The target is a cupin type-2 domain-containing protein.

Target sequence: MRINIRDAKREKHSDESIEYTPIFNNGEFSVSYVYLNPKEEVPLHRHKKTHHIYFVEKGNITLIVDGEETVLKEKSFVNISPGKAHKIVNNDNAEVQFITFEVPPDDNDIEMIEDKK

Starting nanobody, numbered sequentially along the chain: QVKLEESGGGLVQAGGSLRLSCAASGRGFSRYVVGWFRQTPGKERELVAAIGGKGDNTHYADSVKGRFTISRDNAKSTVYLQMNSLKPEDTAVYYCAALRSPGPLLYWGPGTQVTVSS

Predicted structure:
């Protein structure tokens, strides 16, 4: 099965939701394409069992992993192991786009945690 | 998927209590971790408390431990924040947020004002 992101529909469920396109989910892995407007963020959280891989398609994202801030430049990959607390922020002045891979896909394995800095 | 709305905010004297509600409409609310955040002008939103989808795995910010209690009723698709022994520094707009994978799927409520007077 083949999908071109230019042909895919972007989903936004409310004014306060993050916009995304679900690409694949076969129960063994999932792939989503995510759009962040300026100042949008995913709050600090971690997964107990799920690996996350991010690939930045357009723009740069600010990524915090276990308190360490990094700018993940366009065309960069990162792997976030289970248990690592992470936060994503768009600190640029334009929309950024990134792909998320989750292995395994898990919709009940998230913990939100206090961002002490 | 879900839409969130906070209620229960208002004006209260220091030492008083309030109970906030975060009501969800839509499907699958029990699959989301839910957090209460608060924000004062000029500052970033900060996590106050969070609760796992099954009502377990609670987490509290250090500043509210022992005073605030988070709970959820999945039959009513609602998460609560019981705020006791309120202090002027608890004054903020309180937001609920729901997050799950795969995605991430992240939804915020519009917020409710809590004002604690001396």
């Amino acid at each position: 099965m083949r999908i071109n992101i230019r042909d895919a529909k972007r989903e936004k469920h409310s004014d306060e939701s993050i916009e995304y396109t679900p690409i694949f989910n076969n129960g063994e892995f999932s792939v989503s394409y995510v759009y962040l407007n300026p100042k949008e963020e995913v709050p600090l959280h971690r997964h107990k069992k799920t690996h996350h891989i991010y690939f930045v398609e357009k723009g740069n994202i600010t990524l915090i992993v276990d308190g360490e801030e990094t700018v993940l430049k366009e065309k960069s990959f990162v792997n976030i192991s289970p248990g690592k607390a992470h936060k994503i922020v768009n600190n640029d002045n334009a929309e950024v786009q990134f792909i998320t891979f989750e292995v395994p896909p898990d919709d009940n394995d998230i913990e939100m945690i206090e961002d002490k800095k | 998927q879900v839409k969130l709305e906070e209620s229960g905010g208002g004006l209260v004297q220091a030492g008083g209590s309030l109970r906030l509600s975060c009501a969800a409409s839509g499907r699958g609310f029990s699959r989301y971790v839910v957090g209460w955040f608060r924000q004062t002008p000029g500052k970033e939103r900060e996590l106050v408390a969070a609760i796992g989808g099954k009502g377990d795995n609670t987490h509290y910010a250090d500043s509210v431990k022992g005073r605030f209690t988070i709970s959820r009723d999945n039959a009513k698709s609602t998460v609560y924040l019981q705020m006791n022994s309120l202090k002027p520094e608890d004054t903020a707009v309180y937001y609920c947020a729901a997050l799950r994978s795969p995605g991430p799927l992240l939804y915020w409520g519009p917020g409710t004002q809590v004002t604690v007077s001396s």

All structures and binding effects described here were computed rather than measured.

The first candidate was H59F+S101G. The binder's H59, in CDR2, lay against target I113 and E114 and hydrogen-bonded to the E114 backbone, while S101, in CDR3, hydrogen-bonded to target E102. Predicted binding was far weaker than for the starting design, which remained the running best. No reliable pose emerged. Both swaps removed a hydrogen-bonding side chain, so either could have been responsible.

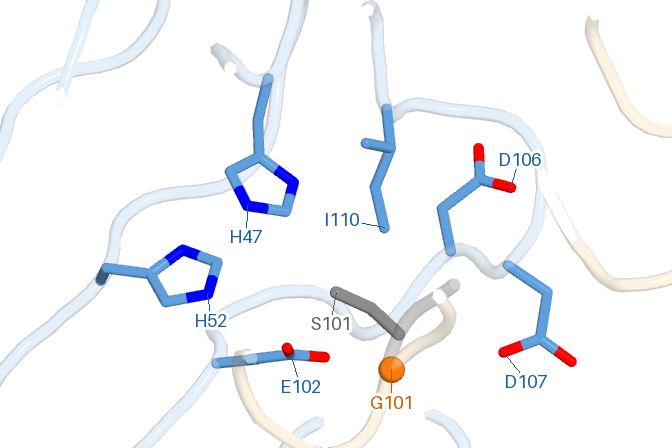
S101G near target E102, D106 and D107, with the old side chain gray, the new one orange and target residues blue. Each close-up shows one of several predicted models, with close polar atoms joined by dashes; some don't hold up in repeat predictions, and the text doesn't count them.

Next came R31M+G103L. R31, in CDR1, formed a salt bridge with target D107, and the backbone of G103, in CDR3, hydrogen-bonded to target T100 and E102. These swaps shifted predicted binding unfavorably. Methionine only grazed D107, and leucine met target V42 and H52 but lost the backbone bonds. Hydrophobic contact apparently did not repay the missing polar ones.

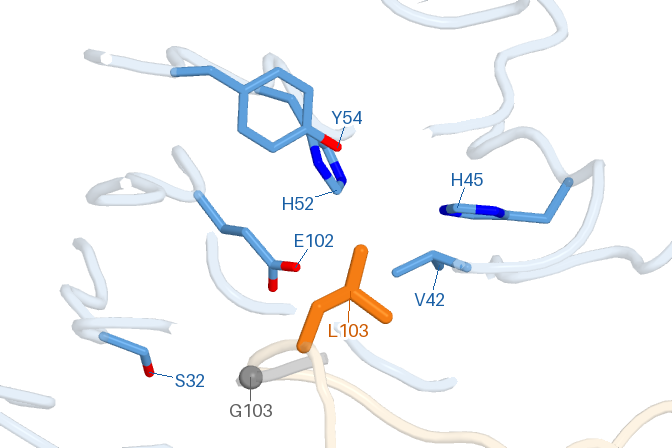
G103L among target V42, H52 and E102.

R31H+G103N put polar residues at the same two positions. This form was predicted to perform worse than the running best. Histidine hydrogen-bonded to target D107, but the pose shifted and asparagine bonded to target H13, leaving T100 and E102. The original fit may have had no room for a side chain at 103.

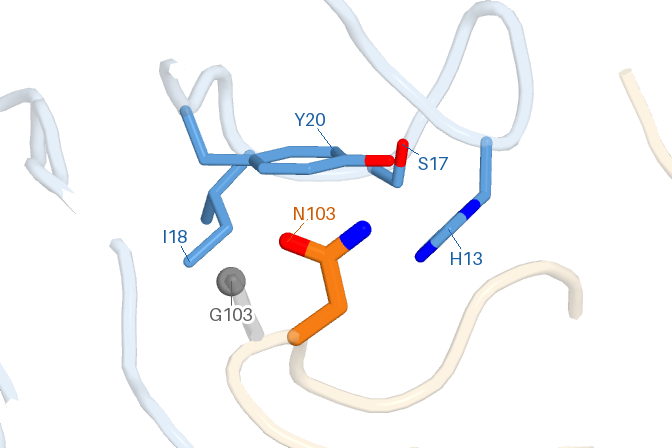
G103N near target H13 and Y20, with the old binder laid onto the new pose.

K54Y+G103Q changed that glycine again, along with a CDR2 lysine that only brushed target N108. Computationally, this binder bound much less favorably than the running best, and it had no dependable pose. Every replacement of G103 had now accompanied a loss, suggesting a need for glycine's small size or flexibility, although none was tested alone.

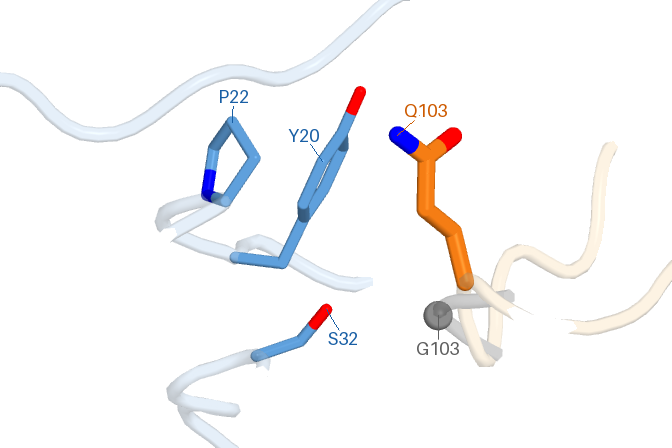
G103Q with target Y20, P22 and S32.

In G53D+P102K, the CDR2 glycine had scarcely reached target N108, and the CDR3 proline had rested on target S30. Predicted binding strength fell far below the running best. Aspartate met N108 and lysine moved to target P105 and D107, while binder G103 lost its bond to target T100 and binder P104 left target V42. Removing proline's rigidity may have unsettled the loop.

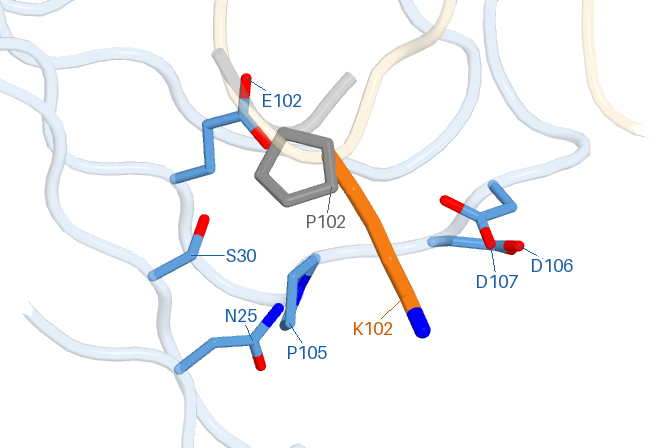
P102K near target S30, P105 and D107.

V33A+R100G shortened a CDR1 valine lying against target I110 and M112, and removed a CDR3 arginine paired with target D107. The pair shifted predicted binding favorably and became the running best. Alanine kept both hydrophobic contacts, while glycine hardly touched I110. Binder R31 also lost its salt bridge to D107, but binder S30 and K54 gained contacts with target N108, and binder N57 hydrogen-bonded to target K48. Less bulk may have let the loops settle better, though neither swap could be credited separately.

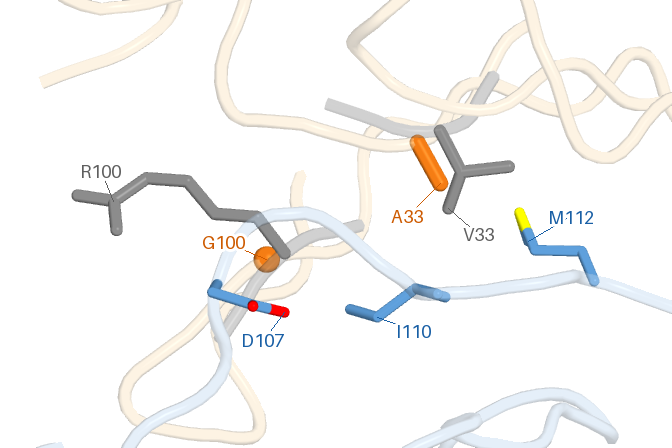
V33A+R100G beside target D107, I110 and M112.

On this background came R31S+P104D. R31 now only skimmed target D106 and N108, whereas P104, in CDR3, nestled against target V34, V42 and F98. The modelled variant performed worse than the running best. Serine made little contact. Aspartate hydrogen-bonded to target H45, H47, Y54 and H86, but sat near the negative E102. Charge repulsion and lost hydrophobic packing plausibly outweighed the new bonds.

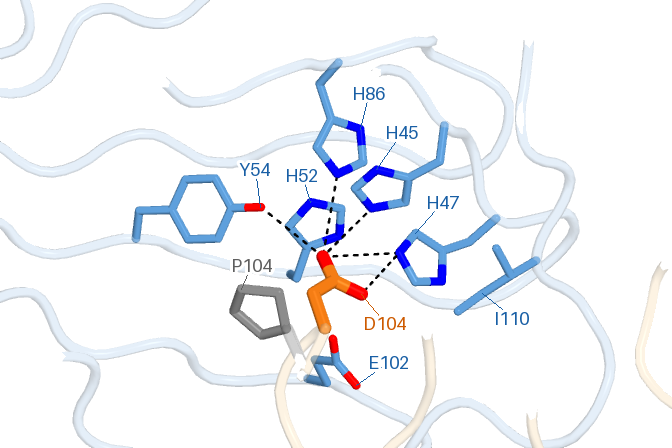
P104D among target H45, H47, Y54, H86 and E102.

Y32W+L106E followed. Y32, in CDR1, had marginal contact with target N108. L106, in CDR3, sat against target I18 and P43 and made a backbone-to-backbone hydrogen bond with I18. Computed binding compared very unfavorably with the running best, and no trustworthy pose was found. A charge may have suited that nonpolar patch poorly, though the bulkier tryptophan could also have interfered.

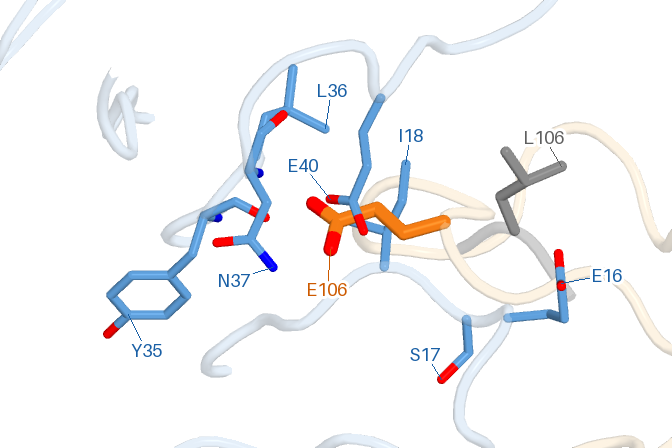
L106E near target I18 and E40, with the variant laid onto the earlier design's pose.

V34I+S101G altered a CDR1 valine at the fringe of target M112 and the serine that now hydrogen-bonded to target E102 and D106. Predicted binding was about level with the running best, and the swaps were not kept. Isoleucine remained peripheral, and glycine gave up both bonds. The serine thus seemed dispensable here, casting suspicion on H59F in the first candidate, although the backgrounds differed.

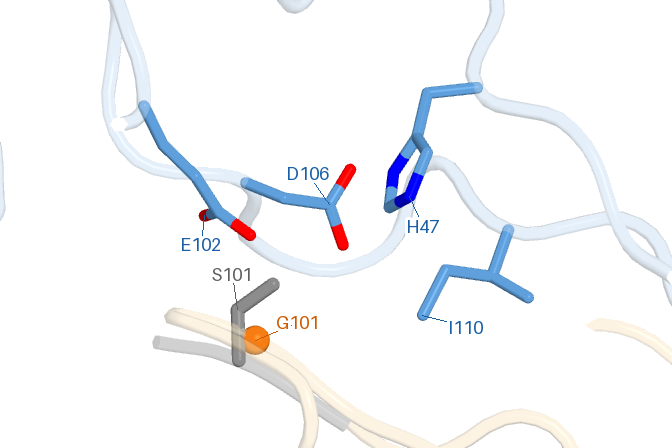
S101G beside target E102, D106 and I110.

G35K+L106V replaced a CDR1 glycine that scarcely met target M112, together with the leucine on target I18 and P43. The swaps shifted predicted binding sharply downward, leaving the pose unresolved. Valine was still hydrophobic, so leucine's reach or shape may have mattered, or the long lysine may have crowded the site.

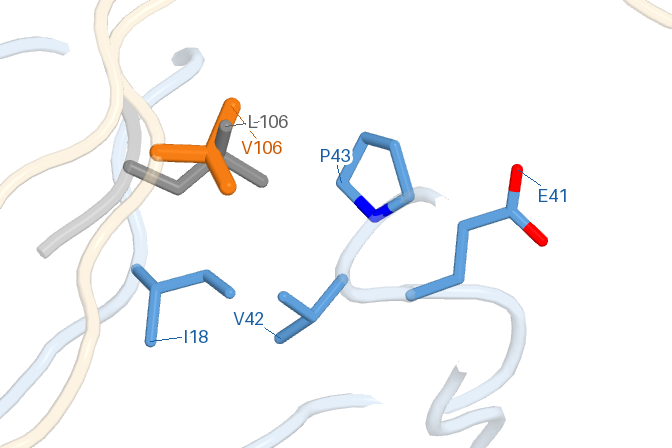
L106V near target I18 and P43, with the variant laid onto the earlier design's pose.

In K54S+Y107L, the lysine had leaned on target N108, while the CDR3 tyrosine had hydrogen-bonded to target H13 and touched S17. This form was expected to perform worse than the running best. Position 54 gained a backbone bond to N108, but leucine kept only nonbonded contact with H13. Binder S30 and N57 also lost bonds to target N108, D109 and I110. Together these losses probably outweighed a restored salt bridge between binder R31 and target D107.

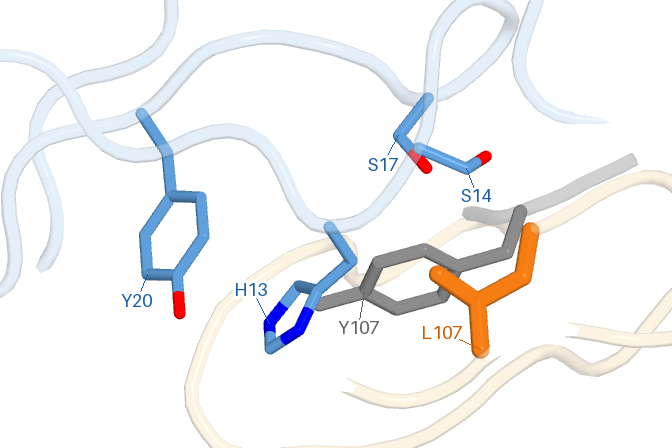
Y107L beside target H13 and S17.

S30R+G100D changed a CDR1 serine whose backbone bonded to target N108, and the glycine lying just within reach of target I110. Computationally, this binder bound far less favorably than the running best. Neither new residue made much contact, the N108 bond disappeared, and binder L106 came away from target I18. Aspartate may have been unwelcome near the acidic target stretch around D107.

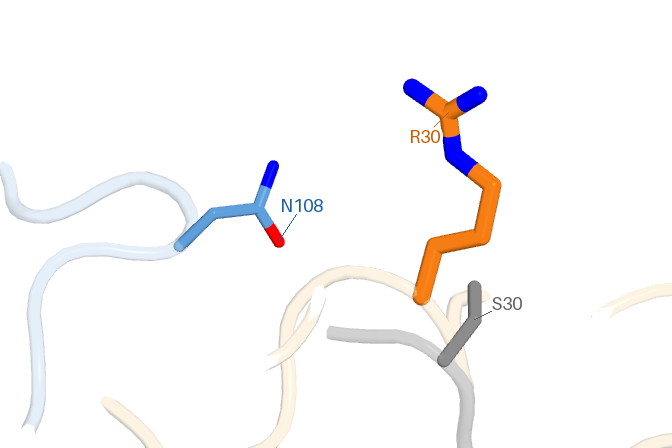
S30R near target N108.

The next candidate was N57F+L105K. N57, in CDR2, hydrogen-bonded to target K48 and the backbones of D109 and I110, and touched E111. L105, in CDR3, lay on target Y20. Predicted binding strength was higher, making this the running best. Phenylalanine kept only the E111 contact, and lysine stayed on Y20. The contacts did not explain the gain, although lysine's long chain and positive tip can both suit an aromatic ring.

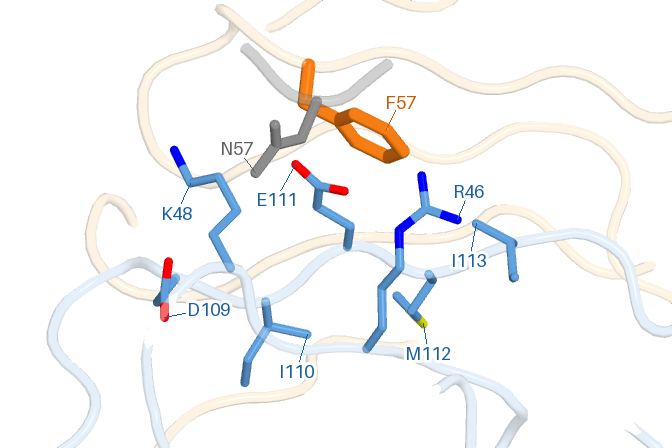
N57F near target K48, D109, I110 and E111.

K105V+Y107R then replaced that lysine on target Y20 and a tyrosine that no longer had a steady partner. The pair shifted predicted binding strongly for the worse, and no credible pose remained. Short, branched valine may have covered Y20 less well than leucine or lysine, or Y107 may have been supporting the loop's shape.

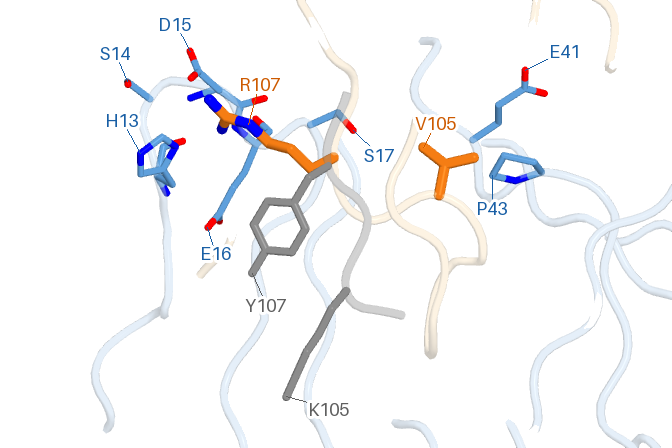
K105V+Y107R near target H13, S17 and P43, with the variant laid onto the earlier design's pose.

L99F+Y107V changed the same tyrosine and a CDR3 leucine seated among target V42, H45, I110 and M112. In the prediction, this form performed far worse than the running best. Phenylalanine traded V42 for target P43, which binder framework residue F37 no longer touched, and valine met target S14. Binder S30 and E44 lost their links to target N108 and K117. The larger ring may have disturbed a snug fit, though Y107V could have contributed.

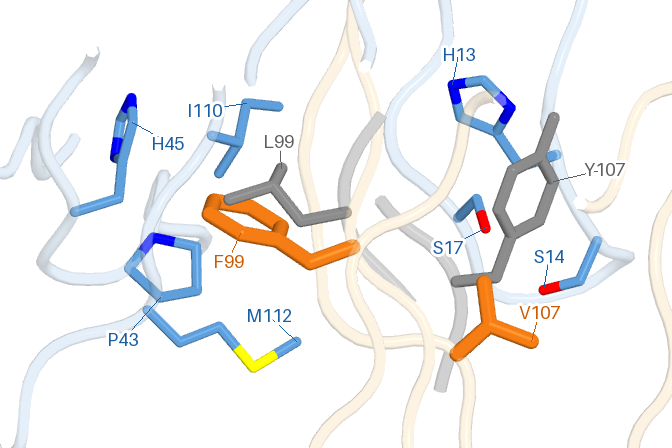
L99F+Y107V with target S14, P43, H45, I110 and M112.

G52F+L106K replaced a CDR2 glycine that grazed target I110 and the leucine against target I18 and P43. Computed binding was much poorer than for the running best, with no well-defined pose. Acidic, basic and shorter replacements of L106 had all accompanied large losses, pointing to a preference for leucine, although each came with an enlarged residue elsewhere.

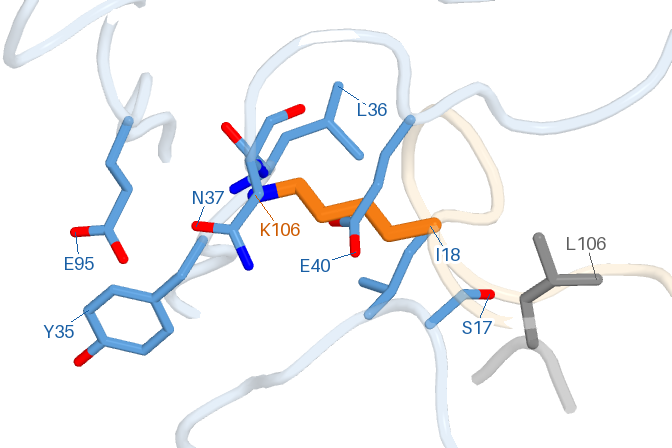
L106K near target I18 and E40, with the variant laid onto the earlier design's pose.

The best design overall carried V33A+R100G+N57F+L105K. It had a confidently modelled interface and was predicted to bind far better than the starting nanobody.

Final sequence: QVKLEESGGGLVQAGGSLRLSCAASGRGFSRYAVGWFRQTPGKERELVAAIGGKGDFTHYADSVKGRFTISRDNAKSTVYLQMNSLKPEDTAVYYCAALGSPGPKLYWGPGTQVTVSS

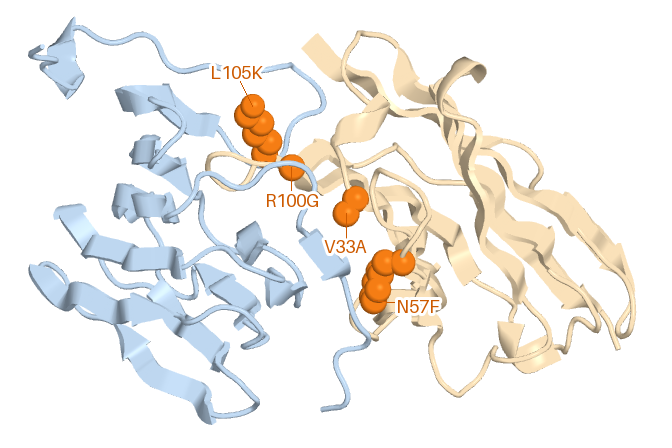
The final complex, with the target pale blue, the binder pale orange and side chains that differ from the start as orange spheres.

The predictions favored a closely fitting, largely nonpolar CDR3: L99 against target V42, H45, I110 and M112, P104 against V34 and V42, and L106 against I18 and P43. They also favored glycine at binder position 103, with its backbone bonded to target E102, a long side chain at 105 over target Y20, and retention of P102 and Y107. Small residues at 33 and 100 did well together, as did F57, on target E111, with K105. In the final model, binder F37, L47 and A50 covered target P43 and M112 to E114, binder H59 bonded to the E114 backbone, and binder E44 and D62 paired with target K117 and K116.

The predictions disfavored candidates with side chains at 103, aspartate at 100 or 104, a ring at 99, loss of H59 or L106, or bulk in place of G35 or G52. Since all swaps came in pairs, these single-position preferences remained inferences. Overall, preserving the fit of the loops appeared to matter more than adding hydrogen bonds or keeping salt bridges to target D107.